The target is a VOC family protein from Micropruina sp., with this sequence: MQLHHVQVIMPTGGDDGARAFWRDAVGLTEVTPPPELAGRPVRWFRAFDSSGAITLEVHVLADEQFVPARMAHPAILVDSVATLETLGERIASAGFELSWAQRTSFAGYQRFHCWDAFGNRVEVMTPTQ

The starting nanobody, numbered sequentially along its chain, is: QVQLVESGGGLVQAGGSLRLSCAASGFTISRSYVWWYRQAPGKEREWVAAILVRTGYTWYADSVKGRFTISRDNAKNTVYLQMNSLKPEDTAVYYCNVMRILEDDSTADYWGQGTQVTVSA

This is the structural model for those sequences.
Amino acid sequence: MQLHHVQVIMPTGGDDGARAFWRDAVGLTEVTPPPELAGRPVRWFRAFDSSGAITLEVHVLADEQFVPARMAHPAILVDSVATLETLGERIASAGFELSWAQRTSFAGYQRFHCWDAFGNRVEVMTPTQ
Amino acid sequence: QVQLVESGGGLVQAGGSLRLSCAASGFTISRSYVWWYRQAPGKEREWVAAILVRTGYTWYADSVKGRFTISRDNAKNTVYLQMNSLKPEDTAVYYCNVMRILEDDSTADYWGQGTQVTVSA
């Protein structure tokens, strides 16, 4: 089994906040959803490896009743501590809340937690061995 | 004790303006996300605007973009919603909601009691 995508929720009208976090800070590419899903209130973001294969897909769906989850979050792997630090600096410099408080509390990894424009929690981590 | 108090609601004619306040006590709002929601009679609560207090980043629902402006005053521990060009459709109880990121990275949500806004035709 492999994870195909994760869906995160935003308030109606949150598109610019979703782009500010996922496209501009995290560095994902915004893509157009398939035609059969056109007109749905969702934004799609992807990461690619050097071969052009999709390595991460995030769907940000608008919901009029949006409330951020208290604990549920995706965890995103990156390939090195250097990438983790560069990405963490970029997200924090973009003005999103970010915490290194749990950087080493998961044996075999380094990580940070951050929160998007709407209070959704996101974890980013890398193996250290 | 954490409290949130909304104020500034009232009756206004269409095209008028109001400024709502959300004053926090018992914590400093600087590490908080603040949202304004509204609920009209018989309808579900809907999101209106958001601010990340530390950075000043703001977002708005499409129905209020260009008419409403959210802002903060950290010295007064208060967030504001400036509502211009008001329409009868803006009639609702307006609530502030604060999501606080605690020192252990856990989160806590707080809601105010709401303030009534009524826009007459």

All structures and binding effects described here are computational predictions that experiments would have to confirm.

Design 1 applies S32->A + T55->N + M99->Q to the starting nanobody, which is the initial reference. S32 in CDR1 has no steady contact, T55 in CDR2 rests on target G95, and M99 in CDR3 lies against target G119. Predicted binding is weaker, and the substitutions are dropped. No reliable binding geometry emerges. A polar amide may suit G119 less well than methionine does, but the three effects cannot be separated.

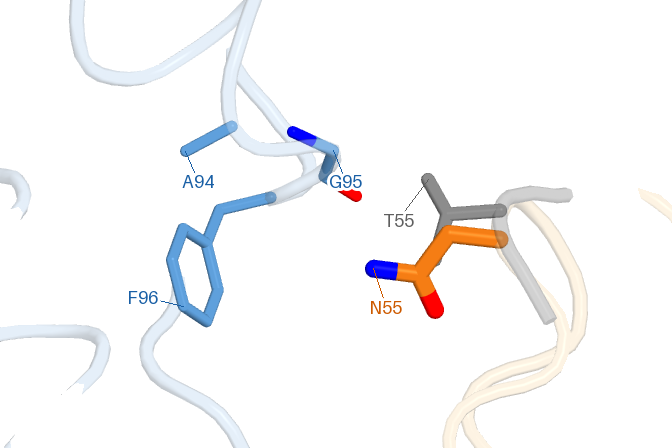
T55->N near target A94, G95 and F96, with the old side chain gray, the new one orange and the target blue. Each close-up shows one of several predicted models, with close polar atoms joined by dashes; a bond that most other predictions lack is treated as absent in the text.

Design 2 carries Y33->L + L52->Y + R54->S. In CDR1, Y33 contacts target E97, W115, F118 and G119 and hydrogen-bonds to the backbone of W115 and D116. In CDR2, L52 touches target F96 and A117, and R54 forms a salt bridge with E97. Predicted affinity is essentially unchanged, and the reference stays. The nanobody shifts: L33 moves to target P68, while Y52 meets W115, F118 and G119 and, like S54, hydrogen-bonds to E97. The new tyrosine probably compensates by occupying much of the old one's site.

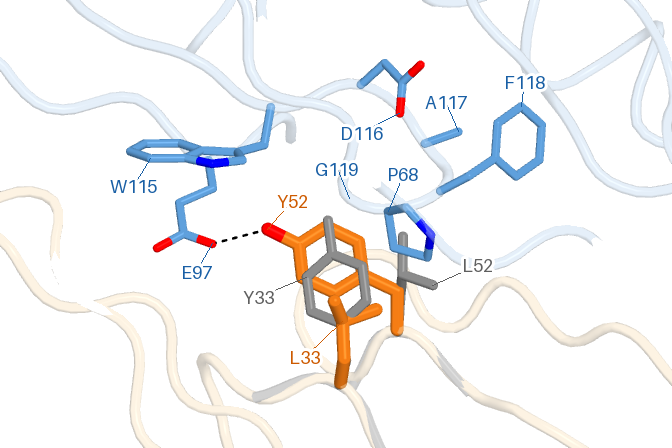
Y33->L + L52->Y with target P68, E97 and W115 to G119, the old binder overlaid on the new pose.

Design 3, Y33->T + L52->E, replaces the same tyrosine beside target W115 and the leucine on target F96 and A117. The result is a large predicted loss, and the pair is discarded. The complex cannot be modelled with confidence. This time neither position supplies an aromatic ring, and the glutamate may be repelled by target E97.

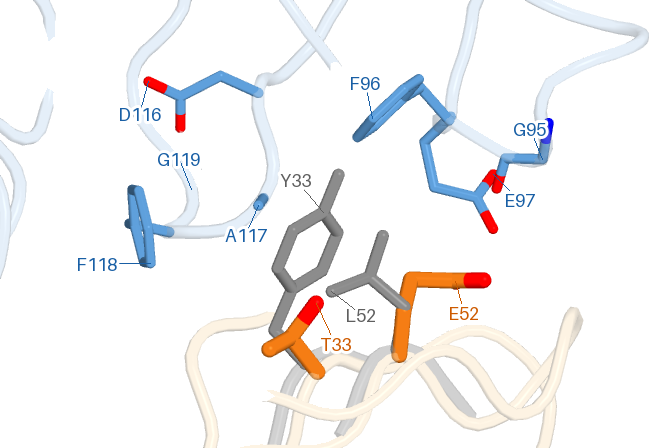
Y33->T + L52->E overlaid on the earlier pose, near target G95 to E97 and D116 to G119.

Design 4 alters CDR3 with M99->Q + R100->E + D105->G. M99 touches target G119, and R100 has no regular partner. D105 hydrogen-bonds to target S99, lies against W115 and bonds to R121 through its own backbone. The combination is expected to reduce affinity and is not kept. Its placement is uncertain, although glycine necessarily removes the side chain that engages S99 and may loosen the loop.

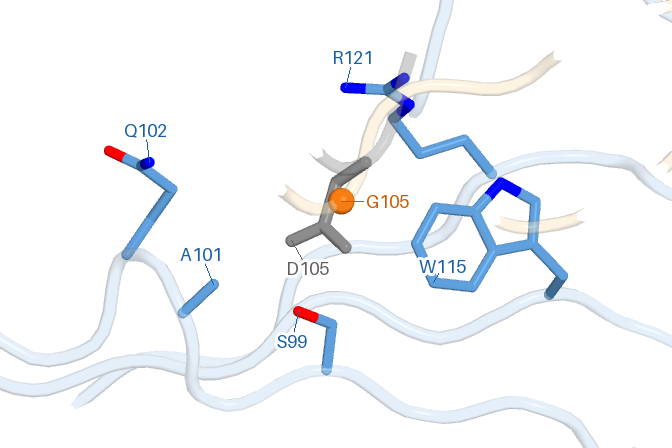
D105->G beside target S99, W115 and R121.

Design 5, Y57->V + M99->G, shortens the CDR2 residue on target F96 and the CDR3 residue on target G119. Predicted affinity falls, leaving the reference in place. No dependable pose is found. Both substitutions remove packing surface, and the absence of any side chain at position 99 could leave a gap.

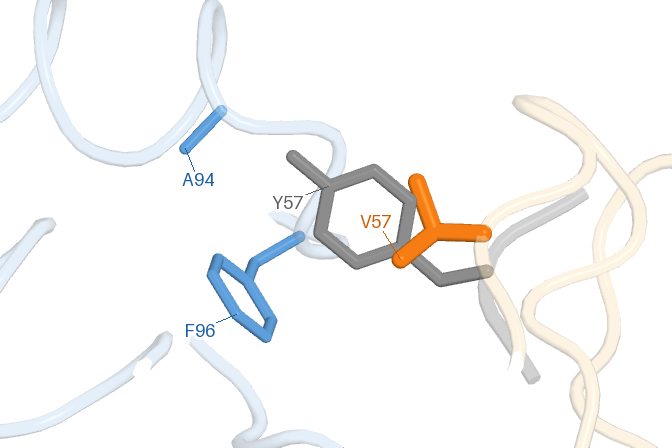
Y57->V near target A94 and F96.

Design 6 combines R54->Y + Y57->F + D105->V. R54 pairs with target E97, Y57 rests on F96, and D105 engages S99, W115 and R121. This set is predicted to impair binding and is rejected. The interface is poorly defined, but tyrosine cannot form the salt bridge, and a valine side chain cannot hydrogen-bond to S99. Either could contribute.

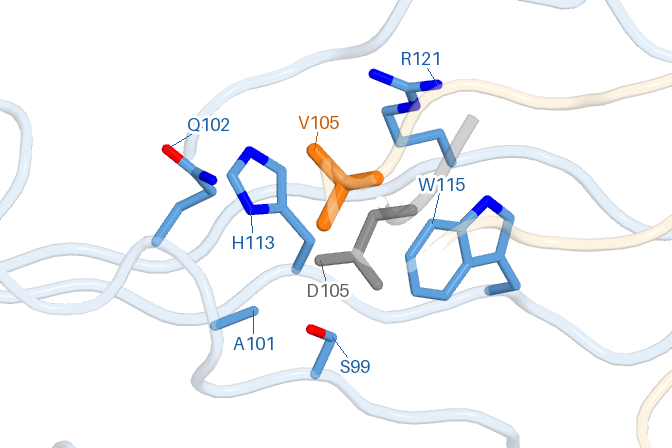
D105->V among target S99, H113, W115 and R121.

Design 7 changes CDR2 through L52->F + R54->G + T55->D. The original residues contact target F96 and A117, E97, and G95, respectively. Predicted binding is weaker, so the reference stands. The model settles on no clear orientation. Removing a positive charge and adding a negative one plausibly makes this loop a poorer partner for the acidic E97.

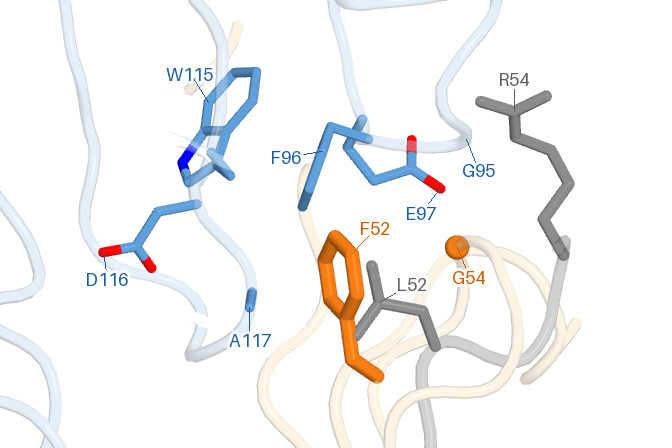
L52->F + R54->G near target G95 to E97 and W115 to A117.

Design 8 introduces S30->Y + W59->E + D105->H. S30 in CDR1 grazes target E97, W59 in CDR2 covers D16, G17, A117 and F118, and D105 bonds to S99 and R121. Predicted affinity falls sharply, and none is retained. There is no trustworthy pose to inspect. Exchanging a broad indole ring for a carboxylate near target D16 could cost packing and add repulsion.

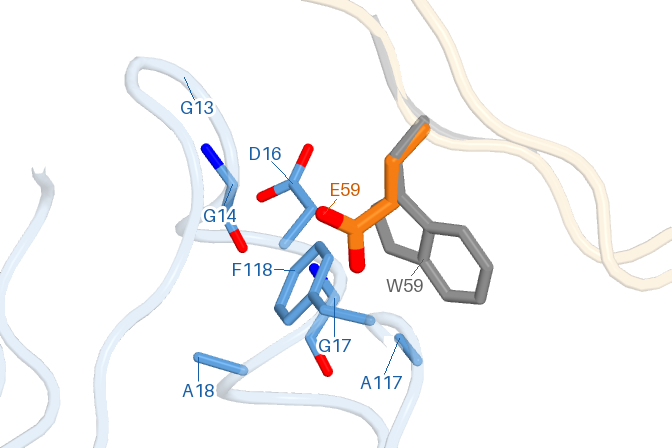
W59->E overlaid on the earlier pose, near target D16, G17, A117 and F118.

Design 9 is Y33->F + I101->P + D105->I. Y33 bonds to the target backbone at W115 and D116, I101 in CDR3 lies on target E97 and W115, and D105 bonds to S99 and R121. A predicted loss follows, and the reference is unchanged. The binding mode is unresolved. Phenylalanine and isoleucine lack the hydrogen-bonding side-chain groups they replace, while proline may distort CDR3.

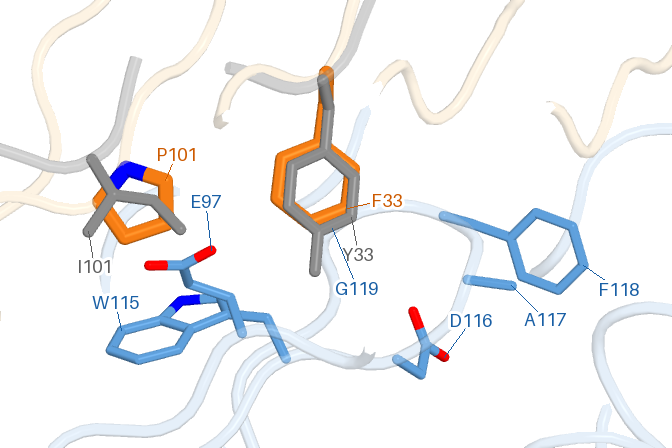
Y33->F + I101->P near target E97 and W115 to G119.

Design 10 makes L52->N + T55->N + Y57->T in CDR2. L52 contacts target F96 and A117, T55 touches G95, and Y57 lies on F96. Predicted binding is much stronger, and this design becomes the reference. Both asparagines hydrogen-bond to the backbone of target G95, N52 also bonds to E97, and T57 sits against G95. Binder Y33 and W35 gain bonds to the target backbone at E97 and A117, respectively, while Y33 and W59 lose contact with F118. Compact, neutral polar groups appear to suit this loop's exposed backbone, though no single substitution can be credited.

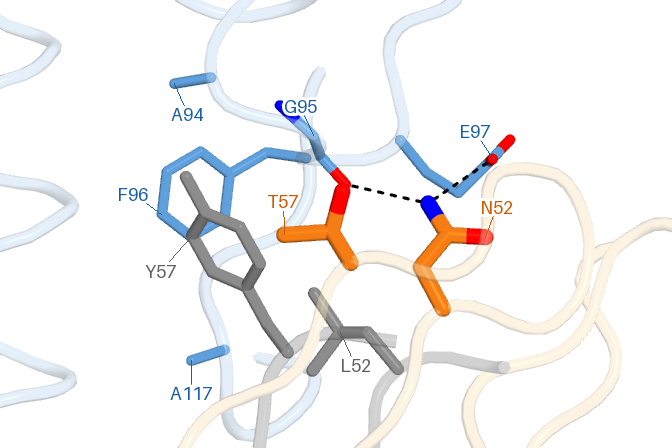
L52->N + Y57->T beside target A94 to E97 and A117.

Design 11 applies Y33->E + W59->K + D105->E to this reference. Y33 now bonds to the target backbone at E97, W115 and D116, W59 covers target G95, F96 and A117, and D105 keeps its bonds to S99 and R121. The set is expected to reduce affinity greatly and is discarded. No credible complex is obtained. Flexible charged chains probably cannot replace the two rings, especially with E33 near the target's acidic E97 and D116.

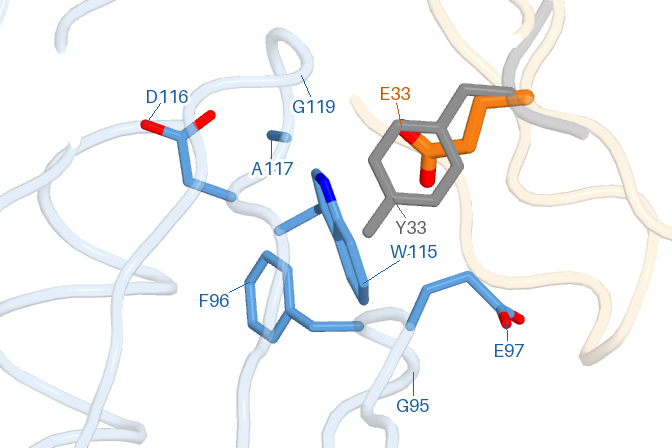
Y33->E overlaid on the earlier pose, near target E97, W115 and D116.

Design 12 contains Y33->Q + M99->L + D109->E. Y33 lies between target E97 and the W115 to G119 segment, M99 touches G119, and D109 in CDR3 has no stable contact. Predicted binding is far weaker, and the reference holds. Q33 retains only contact with target E97, L99 scarcely reaches W115 and G119, and E109 brushes P68 and R70. Binder R31 also loses a salt bridge to E97. Losing the tyrosine's bonds and packing is a likely contributor.

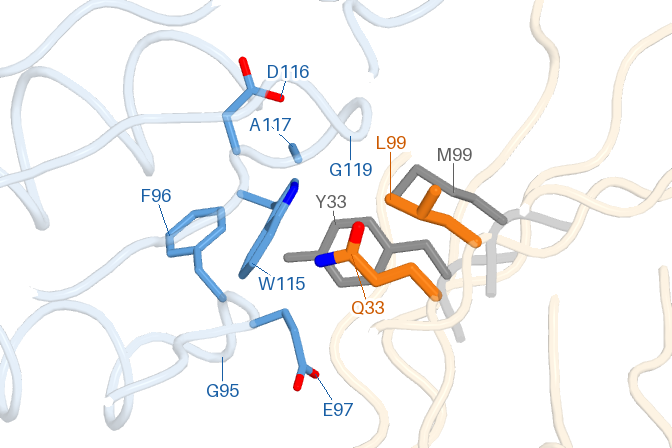
Y33->Q + M99->L near target E97, W115, D116 and G119.

Design 13, T57->G + D105->G, removes the side chain on target G95 and the one contacting target S99 and W115. It brings a large predicted loss and is set aside. Both glycines make only marginal contact, and the bonds to target S99 and R121 disappear. A new salt bridge from binder D109 to target R70 does not compensate. Added loop flexibility may explain why even the backbone bond is lost.

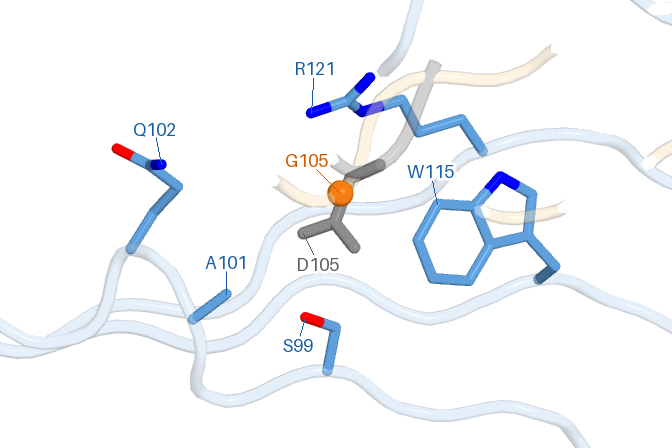
D105->G near target S99, A101, W115 and R121.

Design 14 is T57->I + A108->G. T57 rests on target G95, whereas A108 in CDR3 has no consistent partner. Predicted affinity falls steeply, so neither is kept. The nanobody shifts, leaving I57 loosely near target A117 and F118 and G108 still unengaged. Binder Y33 loses its bonds to the backbone of target E97 and W115. The larger, nonpolar isoleucine may fit poorly beside G95, although a more mobile CDR3 could also be responsible.

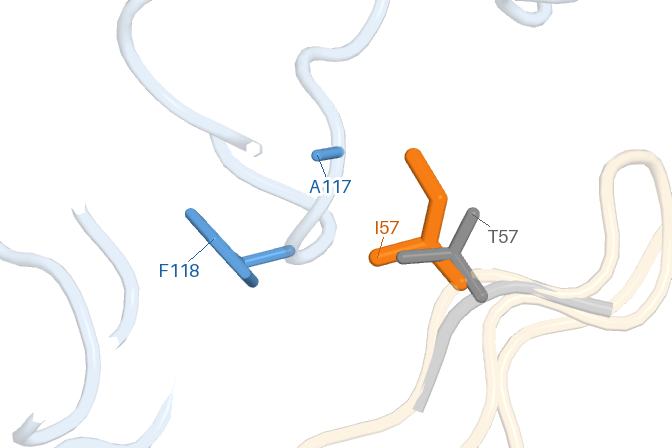
T57->I near target A117 and F118, the old binder overlaid on the new pose.

Design 15, T58->S + D109->N, changes a CDR2 residue and a CDR3 residue, neither in steady contact with the target. The pair is predicted to improve binding and joins the reference. S58 remains unengaged, and N109 only skims target P68. These contacts do not explain the gain.

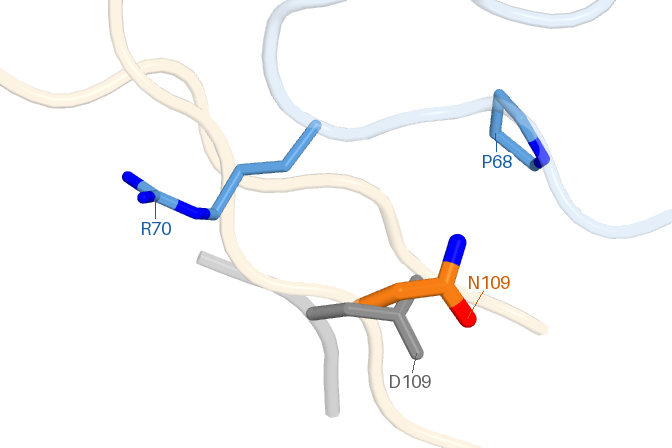
D109->N near target P68 and R70.

Design 16 adds S30->R + M99->Q. S30 has no lasting contact, while M99 now lies on both target W115 and G119. The pair is predicted to impair binding severely and is dropped. R30 finds no partner, and Q99 contacts target P68 instead of the methionine's site. This suggests that the W115 and G119 surface prefers a long nonpolar chain, although an indirect effect of R30 is not excluded.

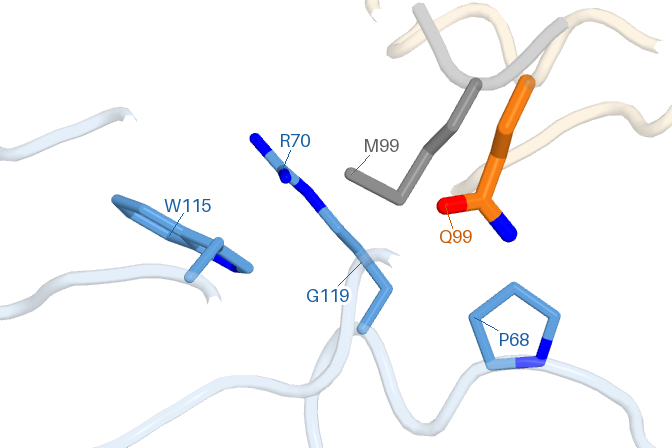
M99->Q with target P68, R70, W115 and G119.

Design 17 combines Y33->E + T57->A + I101->M. Y33 bonds to the target backbone at E97, W115 and D116, T57 touches G95, and I101 lies on E97 and W115. Predicted binding is much weaker, and the reference is retained. The pose cannot be assigned reliably. As in design 11, a carboxylate replaces a ring near acidic target residues, which may account for part of the loss.

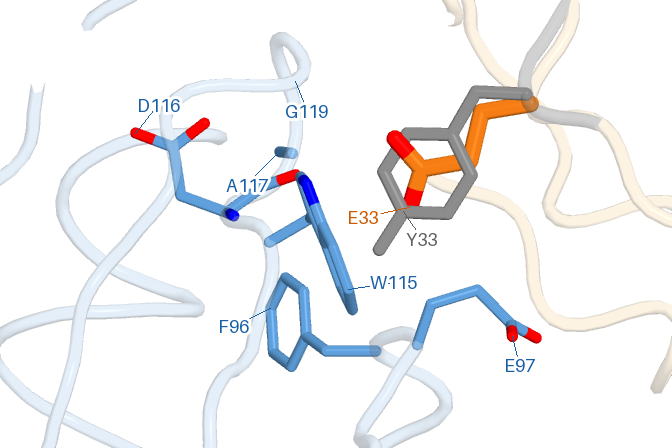
Y33->E overlaid on the earlier pose, near target F96, E97, W115 and D116.

Design 18 carries V34->A in CDR1 and L102->G + A108->D in CDR3. None of the original residues contacts the target steadily. The outcome is a predicted gain, and all three are kept. D108 forms a salt bridge with target R70, A34 and G102 remain unengaged, and binder N52 loses packing against E97 but keeps its hydrogen bond. The charge pair is the most direct explanation, though its effect is not isolated.

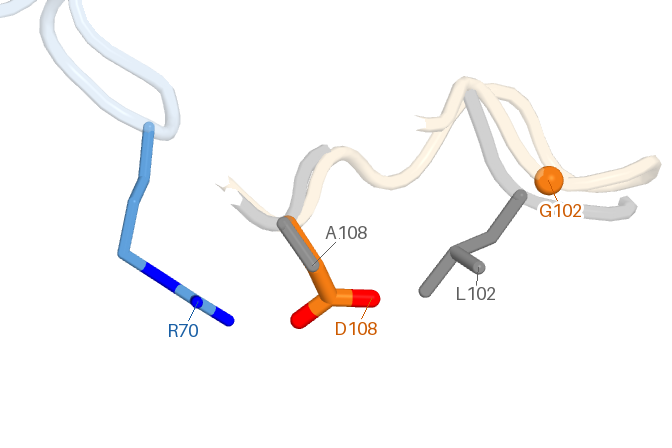
A108->D + L102->G with target R70.

Design 18 is the best overall, with a confidently modelled interface and much stronger predicted binding than the starting nanobody. It accumulates V34->A + L52->N + T55->N + Y57->T + T58->S + L102->G + A108->D + D109->N, giving this sequence: QVQLVESGGGLVQAGGSLRLSCAASGFTISRSYAWWYRQAPGKEREWVAAINVRNGTSWYADSVKGRFTISRDNAKNTVYLQMNSLKPEDTAVYYCNVMRIGEDDSTDNYWGQGTQVTVSA

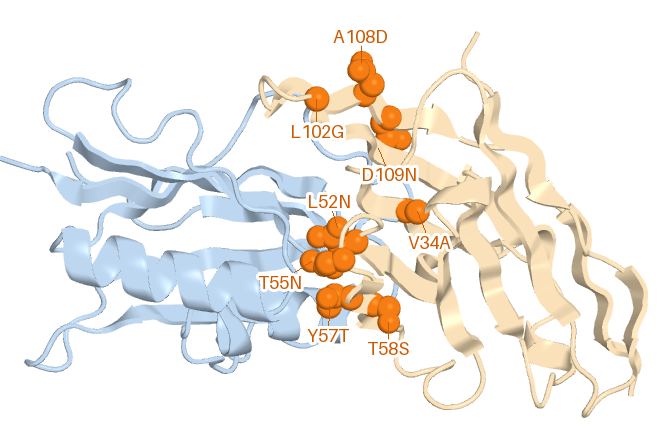
The final complex, with the target pale blue, the binder pale orange and the substituted side chains as orange spheres.

The predictions favor a binder that combines aromatic packing with hydrogen bonds to the target's backbone around G95 to E97 and W115 to G119. Tyrosine at binder position 33 supplies both, supported by W35 and W59, while nonpolar M99 and I101 cover target W115. In CDR2, the favored combination is asparagine at 52 and 55 with threonine at 57, all facing target G95. Charges are best matched: binder R31 and R54 to target E97, D108 to R70, and framework K65 to D16. Binder D105 holds target S99 and R121, and framework W47 lies along the target's P11 to G14 stretch.

The predictions disfavor removing Y33 without another ring to fill its site, placing acidic groups near target E97, putting charged residues at binder position 59, and replacing M99 or D105. Glycine, alanine and isoleucine at position 57 also appear only in designs with large predicted losses. Because every design changes several residues, these preferences are firmer for combinations than for individual substitutions.